# Reading a nanobody interface on a DUF1573 domain

Target, a DUF1573 domain-containing protein from Bacteria: MIHTNDKKQPPLRLHIFGKVEKFATISPKRVKLTGEAGKKIKGYVRIIPEKKYPFKLVEQKEGQGKNISYTIERVVAETGEEYLLTVKNLKQTKDRYFETITIKTDTMIQPEIKIRIYGNITEPK

Binder, a nanobody, as the starting design: QVQLQESGGGLVAAGGSLRLSCAASGNDIILYRMGWYRQAPGKERELVASISIFDRTKYADSVKGRFTISRDNAKNTVYLAMASLKPEDTAVYYCAAVEVVLKLGERPSSDPKIYWGQGTQVTVSS

This is the structural model for those sequences.
């Protein structure tokens, strides 16, 4: 039998004695990009893998969606492996949009992390 | 690069309170481990308090329970609330921003880049 590490499998949660254990602290899980078209509009997401289930983020250190760009950077921290996701709006006109950033991990337990992006870009005054 | 400007220092009686502010420009403070340091005459500069990009705080033992570091990302400002001040708290207080976000392929540096404010004098009289 061959075991595969298919990174497209849905995220898994562990049940230990009826409890659901956390795989990472993600703050916030939804990013609001609100501002006037033509201004720099960005948001930040902090990602801290739970030490009991350590993982690293793989590939897609930079990426681009339809209305956004993003980078994922490692943070020097005293308490372990931590990441900062920076999301920037690319839309230059009035719009409302939704996007999802999918970040791949190196573990079968939680192969993907999804971050929801809501953009609310208004007209300049 | 981030620029830092402290304010709120002054002369205060022992037992009193002050709140220091550190206004940042040129970059967002959420990208840095922010800290307050102080330097008394004839002594080395020492860490007083720090706050990580994940809001974890640390304090020097000498100020624990009396000082509180906080930040306001919307105002791009870091604060140090100082209570129960003692004459030994007399020093120049410096705001600092430490680079902690690594670009792709970087290794942690033994000498991370630190941006300093100009300092603000706190004098506690008996």
């Amino acid at each position: 039998m061959i075991h595969t590490n298919d990174k497209k499998q849905p995220p898994l949660r562990l049940h230990i004695f009826g409890k659901v254990e956390k795989f990472a602290t993600i703050s916030p899980k939804r990013v609001k990009l609100t501002g006037e078209a033509g201004k720099k509009i960005k948001g930040y997401v902090r990602i801290i893998p739970e030490k009991k289930y350590p993982f690293k983020l793989v590939e897609q250190k930079e990426g681009q969606g339809k209305n956004i760009s993003y980078t994922i950077e490692r943070v020097v921290a005293e308490t372990g492996e931590e990441y900062l996701l920076t999301v920037k709006n690319l839309k230059q006109t009035k719009d409302r949009y939704f996007e999802t950033i999918t970040i791949k991990t190196d573990t079968m337990i939680q192969p993907e992390i999804k971050i929801r992006i809501y953009g609310n870009i208004t007209e300049p005054k | 690069q981030v620029q830092l400007q402290e304010s709120g220092g002054g002369l205060v009686a022992a037992g009193g309170s002050l709140r220091l502010s550190c206004a940042a420009s040129g970059n967002d403070i959420i990208l840095y481990r922010m800290g307050w340091y102080r330097q008394a005459p004839g002594k080395e500069r020492e860490l007083v308090a720090s706050i990580s990009i994940f809001d974890r705080t640390k304090y020097a033992d000498s100020v624990k329970g009396r000082f509180t570091i906080s930040r306001d990302n919307a105002k791009n400002t870091v604060y140090l609330a100082m209570a129960s001040l003692k004459p030994e708290d007399t020093a120049v207080y410096y705001c600092a921003a430490v680079e902690v976000v690594l670009k792709l392929g970087e290794r942690p540096s033994s000498d991370p880049k630190i941006y300093w404010g100009q300092g603000t004098q706190v004098t506690v009289s008996s």

Residues are numbered sequentially along each chain shown, not by an antibody scheme. Both the structures and the judgements of better or worse binding come from a structure prediction model; nothing here was measured in a laboratory.

## The site

The target offers strands carrying Lys42, Tyr44, Arg46 and Ile48, then Ile72 to Val75, then Glu82 to Leu84, with Glu59, Lys61 and Glu78 in nearby loops. It is a mix of charged side chains and greasy patches.

In the starting model, binder CDR1 sets Asp28 against target Lys42 and lays Ile30 and Leu31 on Tyr44. CDR2 places Phe54 over Arg46, Ile48, Val75 and Glu82, flanked by three salt bridges: Asp55 to Arg46, Arg56 to Glu82 and Lys58 to Glu78. CDR3 runs along Glu73 to Val76, partly through backbone hydrogen bonds.

Each variant below is compared with the reference, the best design so far. A variant predicted to be better becomes the new reference with all its substitutions; otherwise the reference stays.

## CDR3 and CDR2 along the Glu73 to Val76 strand

Summarise the binding consequence of the P108Y variant, late in CDR3, for the target.

Prediction: Reduced binding. The reference stays. Binder Pro108 only grazes target Arg74 and Val76. Tyr108 does settle on Val76, but the modelled pose shifts. Perhaps the bulky ring costs more in fit than its contact returns.

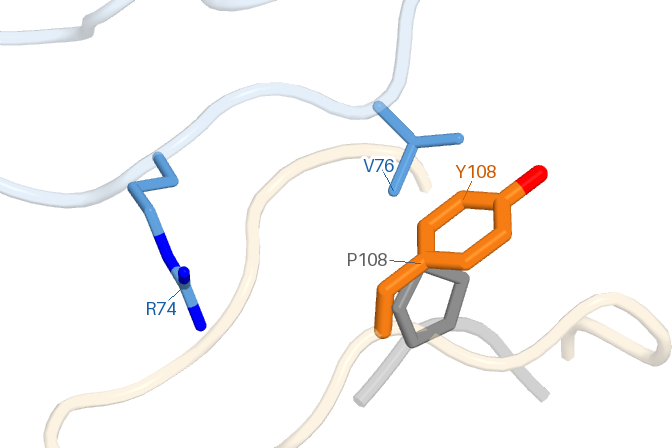
P108Y beside target Arg74 and Val76, with the old side chain in gray, the new one in orange and the target's residues in blue. Each close-up shows one of several predicted models, with close polar atoms joined by dashes; the discussion ignores those that don't recur across predictions.

How would K58N in CDR2, together with V101H and L102Q in CDR3, change the interaction with the target?

Prediction: They would weaken it greatly, so none is kept. In the reference, Lys58 pairs with target Glu78, Val101 rests on Glu73, and Leu102 covers Arg74 and Val76 while its backbone bonds to Arg74's. The variant has no reliable modelled pose. Asn58 lacks the charge for Glu78, which may contribute, but the three effects cannot be separated.

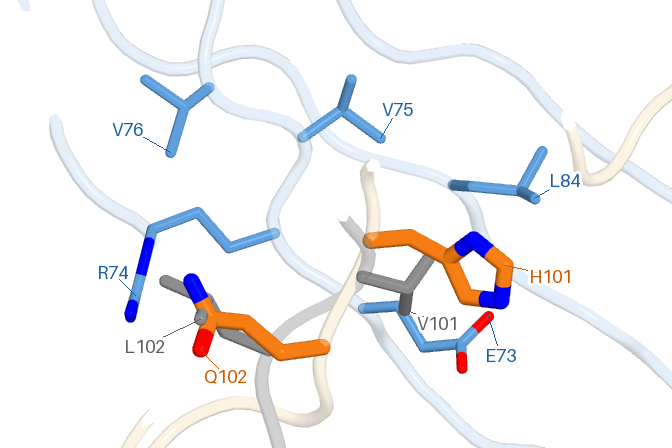
V101H and L102Q near target Glu73, Arg74, Val75, Val76 and Leu84.

Gain, loss or no change from L104Q, in the middle of CDR3?

Prediction: No change, or close to it. The reference keeps Leu104. Leu lies against target Lys61, and Gln104 does the same. Gln is polar but similar in length, which probably lets it stand in at this spot.

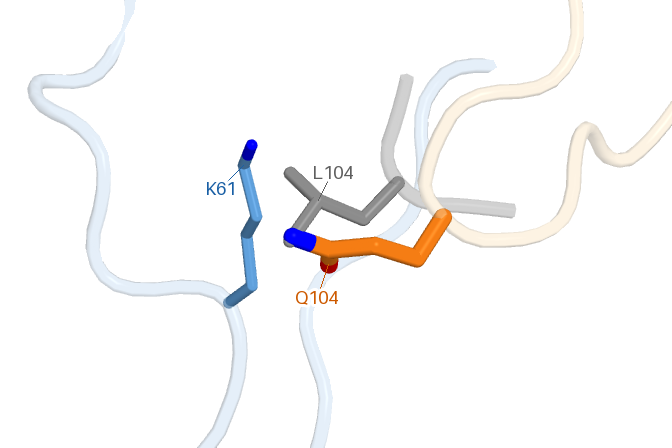
L104Q beside target Lys61.

## CDR1 and the far end of CDR3

Could I trouble you to assess whether L31W in CDR1, with L104D and P108V in CDR3, turns this binder into a better or a worse one?

Prediction: A much worse binder, and the reference is unchanged. Leu31 covers target Tyr44, Leu104 lies on Lys61, and Pro108 makes only slight contact with Arg74 and Val76. No trustworthy pose emerges for the variant, so its new contacts cannot be read. Trp is far larger than Leu and may crowd the Tyr44 region, though the other two substitutions could matter as much.

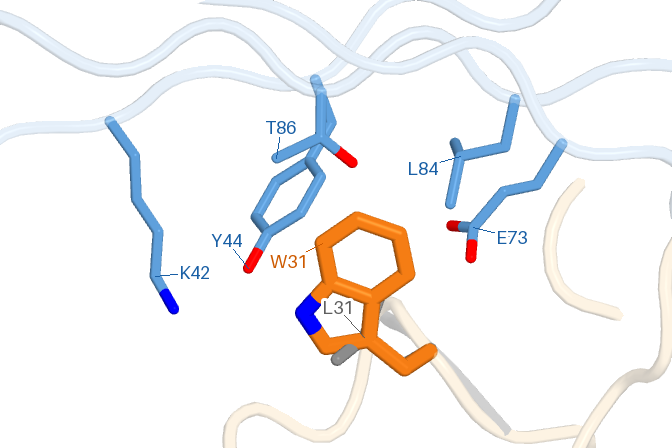
L31W laid onto the earlier design's pose, near target Lys42, Tyr44, Glu73, Leu84 and Thr86.

Does P108E reduce binding to the target?

Prediction: No, binding holds at about the same level, and Pro108 remains in the reference. Glu108 gains a salt bridge with target Arg74 and lies on Val76, where Pro108 had only light contact. The opposite charges suit each other, yet no net gain is predicted; the contacts alone do not say why.

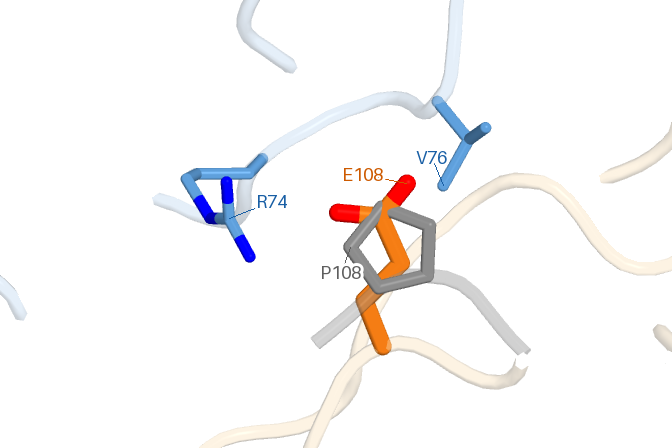
P108E beside target Arg74 and Val76.

Summarise the binding consequence of the P108R variant for the target.

Prediction: Reduced binding, so Pro108 stays. Arg108 holds no steady contact with the target, and even the light touch of Pro108 is gone. Its positive charge sits badly beside target Arg74, a likely reason for the loss.

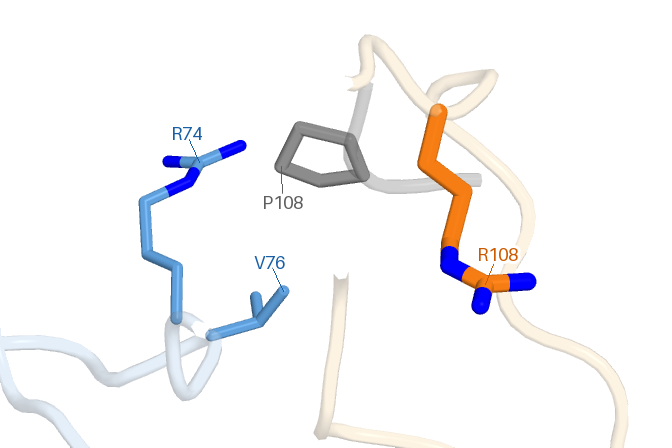
P108R beside target Arg74 and Val76.

## The CDR2 patch and its CDR3 neighbours

How would R56T in CDR2 and V100W in CDR3 change the interaction with the target?

Prediction: They would weaken it greatly, and both are dropped. Arg56 forms a salt bridge with target Glu82. Val100 lies on Val75 and shares a backbone-to-backbone hydrogen bond with Val76. The variant's pose is too uncertain to read. Thr cannot replace Arg's charge and Trp is much bulkier than Val, so either could be to blame.

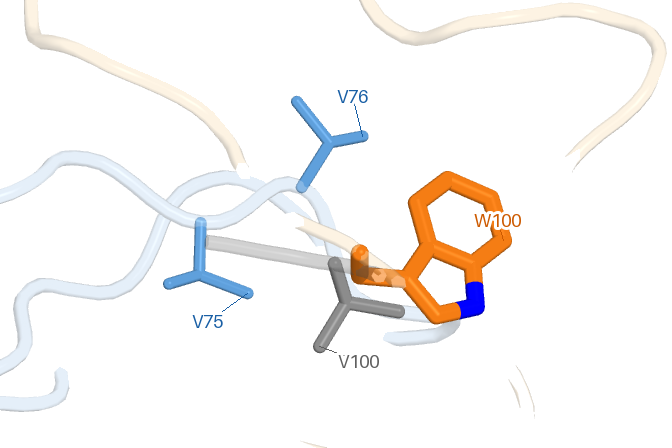
V100W beside target Val75 and Val76.

Gain, loss or no change from F54L, at the centre of the CDR2 contact?

Prediction: Loss. Phe54 stays in the reference, where it covers target Arg46, Ile48, Val75 and Glu82. The model does not place Leu54 with confidence. Leu is smaller and lacks the aromatic ring, so it may fill this broad patch less well.

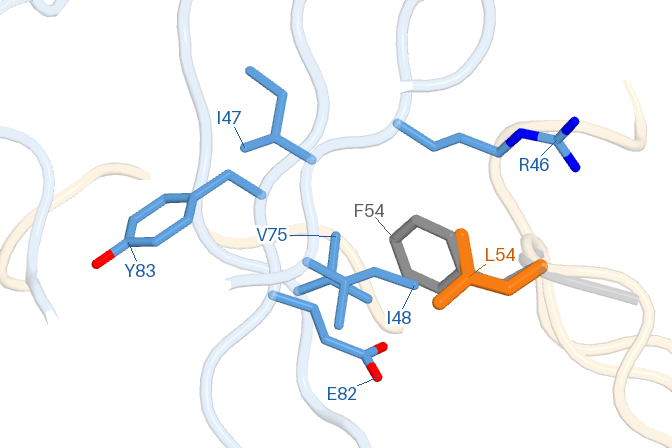
F54L laid onto the earlier design's pose, near target Arg46, Ile47, Ile48, Val75, Glu82 and Tyr83.

Could I trouble you to assess whether D28E in CDR1, F54I in CDR2 and V101Y in CDR3 turn this binder into a better or a worse one?

Prediction: A much worse binder; the reference is untouched. Asp28 pairs with target Lys42 and hydrogen-bonds to Tyr44, Phe54 covers the Arg46 and Ile48 patch, and Val101 sits on Glu73. With no dependable pose, the replacements cannot be traced. Ile is smaller than Phe and Tyr much larger than Val, so poor fit at either place is plausible, but not isolated.

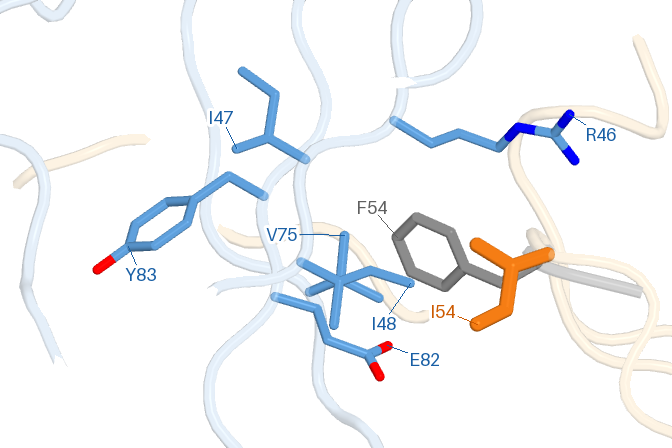
F54I laid onto the earlier design's pose, near target Arg46, Ile47, Ile48, Val75, Glu82 and Tyr83.

## CDR3 beside Arg74

Does the set L102T, D111N and I114T, all in CDR3, reduce binding to the target?

Prediction: No, it increases it, and all three substitutions enter the new reference. Thr102 keeps the backbone-to-backbone bond with target Arg74 but gives up Leu102's packing on Arg74 and Val76. Positions 111 and 114 touch the target neither before nor after. Elsewhere, Phe54 reaches Tyr83, Val101 reaches Val75 and Leu104 reaches Leu57, while Val100 loses its backbone bond to Val76. The added packing may help, but the gain belongs to the set.

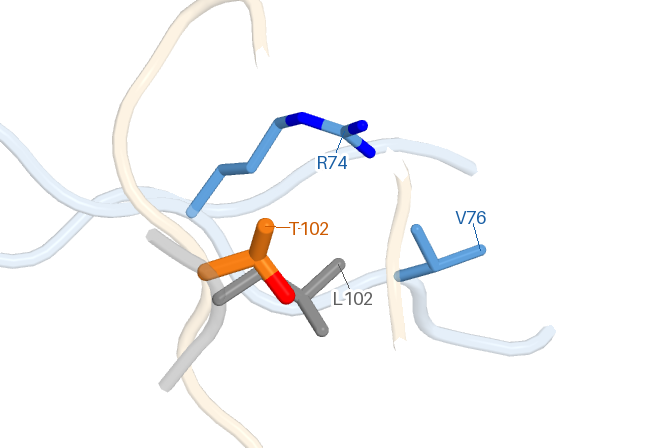
L102T beside target Arg74 and Val76.

Summarise the binding consequence of the T102A and K103S variant, in the same loop, for the target.

Prediction: Reduced binding, so Thr102 and Lys103 stay. Ala102 preserves the backbone bond to target Arg74. Lys103 lightly touches Ile72, Glu73 and Arg74, whereas Ser103 only brushes Lys61. Val100 regains its bond to Val76 but leaves Val75, and Phe54 leaves Tyr83. Two smaller side chains may support the loop less well; which one matters is unresolved.

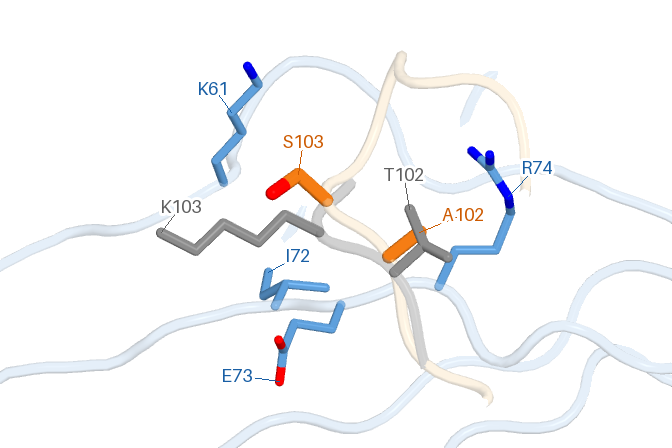
T102A and K103S near target Lys61, Ile72, Glu73 and Arg74.

How would F54L in CDR2, with V101T and E106S in CDR3, change the interaction with the target?

Prediction: They would weaken it, and the reference carries on unchanged. Leu54 keeps target Arg46, Ile48 and Glu82 but loses Val75 and Tyr83, which Phe54 also covered. Thr101 stays on Glu73 and Val75 and adds a hydrogen bond to Glu73. Position 106 keeps its backbone bond to Arg74 with either residue. The smaller contact of Leu54 is a reasonable suspect, though not an isolated one.

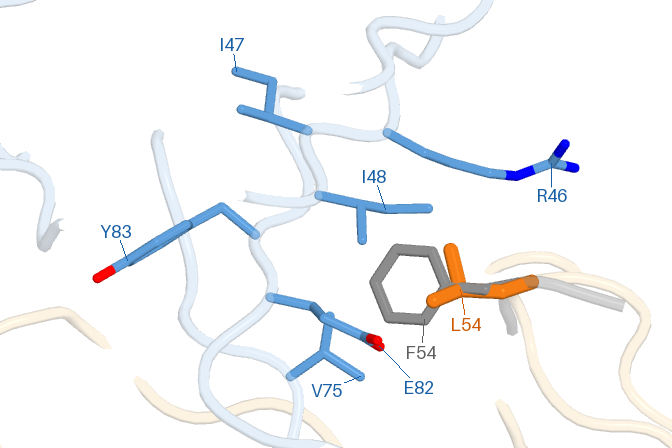
F54L near target Arg46, Ile47, Ile48, Val75, Glu82 and Tyr83.

## CDR1 at Tyr44, with CDR3 alongside

Gain, loss or no change from I30S in CDR1 with V101R and K103F in CDR3?

Prediction: Loss, and a large one; nothing is carried forward. Ile30 lies on target Tyr44, Val101 on Glu73 and Val75, and Lys103 makes light contact with Ile72 to Arg74. The variant yields no confident placement. Ser offers little greasy surface to Tyr44, and Arg101 brings a positive charge near Arg74; either might hurt.

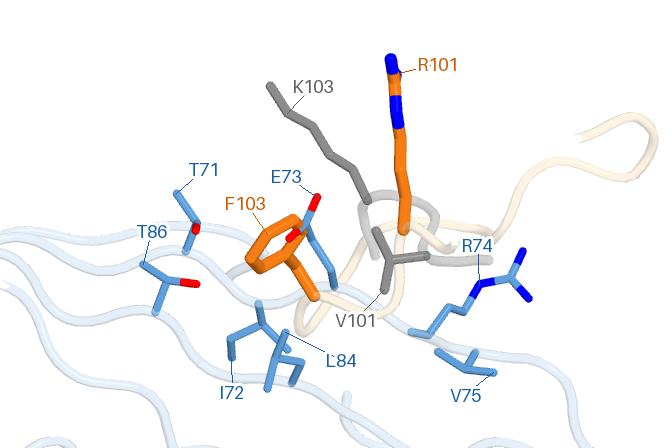
V101R and K103F laid onto the earlier design's pose, near target Thr71 to Val75, Leu84 and Thr86.

Could I trouble you to assess whether D28E and I30T in CDR1, with G105K in CDR3, turn this binder into a better or a worse one?

Prediction: A worse binder, so the reference holds. Glu28 keeps the salt bridge with target Lys42 and the hydrogen bond to Tyr44 but loses its packing there; Thr30 still touches Tyr44. Lys105 now lies on Glu59. Meanwhile CDR2 loses the Asp55 salt bridge and the Ile53 backbone bond, both to Arg46. Those losses may outweigh the new contact, whichever substitution causes them.

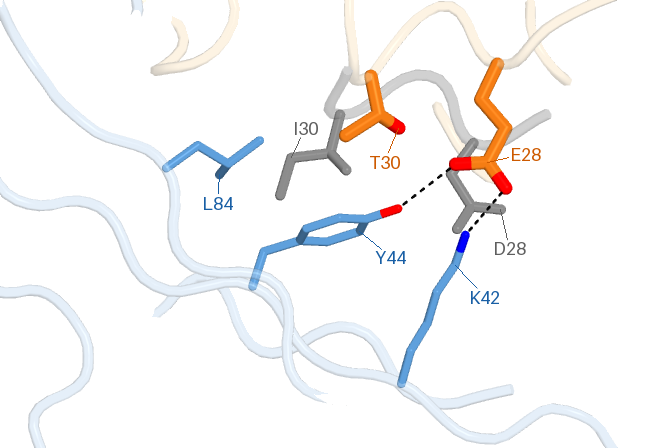
D28E and I30T near target Lys42, Tyr44 and Leu84.

## The CDR2 tip, CDR1 and position 101

Does I53L with F54M, side by side in CDR2, reduce binding to the target?

Prediction: No, it increases it, and both substitutions join the reference. Leu53 keeps the backbone bond to target Arg46 but not Ile53's packing on Val75. Met54 stays on Arg46, Ile48 and Glu82, giving up Val75 and Tyr83. The listed contacts shrink, so they do not explain the gain, and the pair cannot be split.

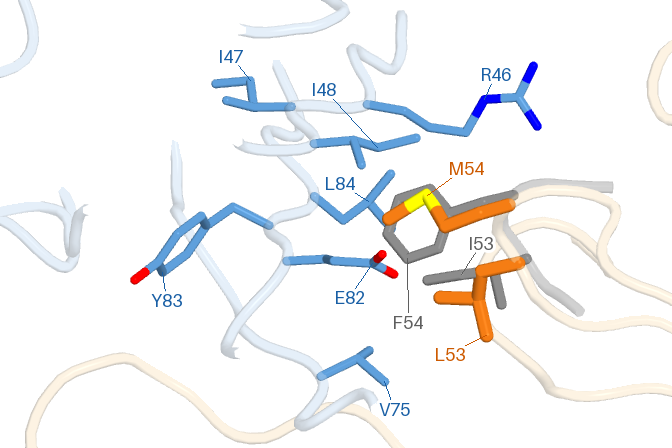
I53L and F54M near target Arg46, Ile47, Ile48, Val75, Glu82, Tyr83 and Leu84.

Summarise the binding consequence of the L31F and P108L variant, in CDR1 and CDR3, for the target.

Prediction: Greatly reduced binding; Leu31 and Pro108 remain. Phe31 moves from target Tyr44 to Glu73 and Leu84, and Leu108 trades Arg74 for Val76. Asp28 no longer packs on Tyr44, and Val100 and Val101 both leave Val75. The larger Phe ring may disturb its neighbours, but Leu108 could share the blame.

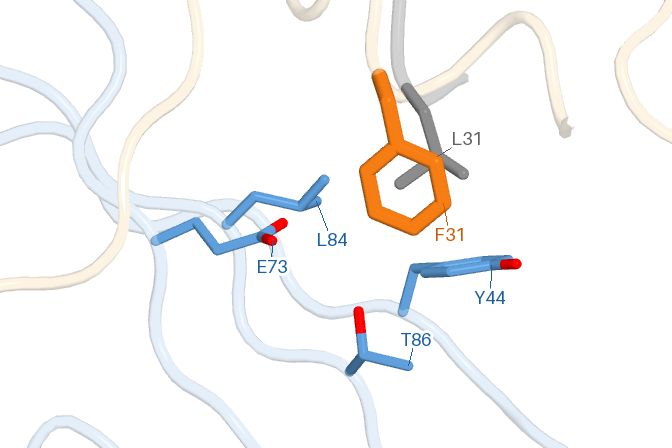
L31F near target Tyr44, Glu73, Leu84 and Thr86.

How would V101L in CDR3 change the interaction with the target?

Prediction: It would strengthen it, and Leu101 enters the reference. Val101 lies on target Glu73 and Val75; Leu101 lies on Glu73, Arg74 and Leu84. The slightly larger greasy side chain probably gains from meeting Leu84, while giving up Val75.

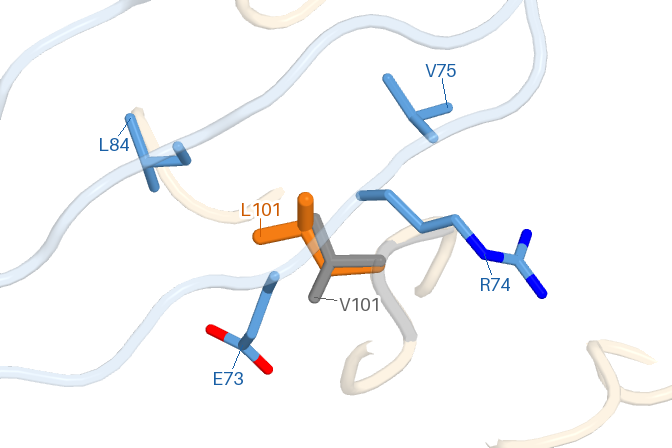
V101L near target Glu73, Arg74, Val75 and Leu84.

## The final design

The last reference is the best design overall, predicted to be far better than the start. It carries I53L, F54M, V101L, L102T, D111N and I114T.

Final binder: QVQLQESGGGLVAAGGSLRLSCAASGNDIILYRMGWYRQAPGKERELVASISLMDRTKYADSVKGRFTISRDNAKNTVYLAMASLKPEDTAVYYCAAVEVLTKLGERPSSNPKTYWGQGTQVTVSS

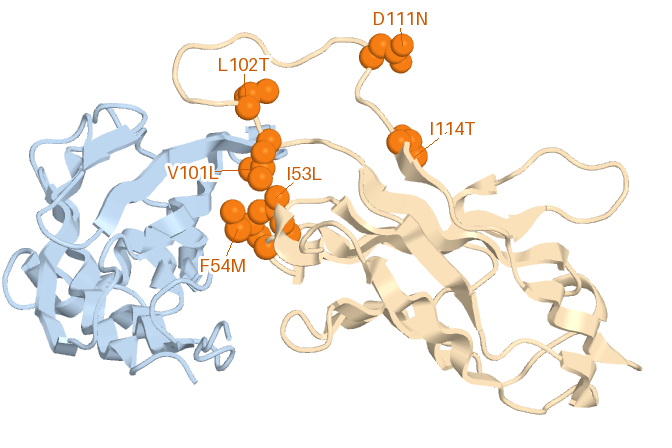
The whole final complex, with the target in pale blue, the binder in pale orange and the side chains that differ from the start as orange spheres.

## What this target wants from a binder

The predictions favor a greasy centre framed by matched charges. In CDR1, keep Asp28 for target Lys42 and medium-sized greasy residues at 30 and 31 for Tyr44. Both aromatic replacements at 31 came in sharply weaker variants, though never alone.

In CDR2, acidic Asp55 suits Arg46, while basic Arg56 and Lys58 suit Glu82 and Glu78. Position 54 needs a sizeable greasy side chain: Phe serves, Met does well beside Leu53, and Leu alone falls short.

In CDR3, position 101 favors Leu; His, Tyr and Arg appeared only in much weaker combinations. Thr102 works within its winning set, where the backbone bond to Arg74 persists. Position 104 accepts Leu or Gln against Lys61. At 108, Pro is a safe choice and Glu is tolerated, but Arg and Tyr are best avoided.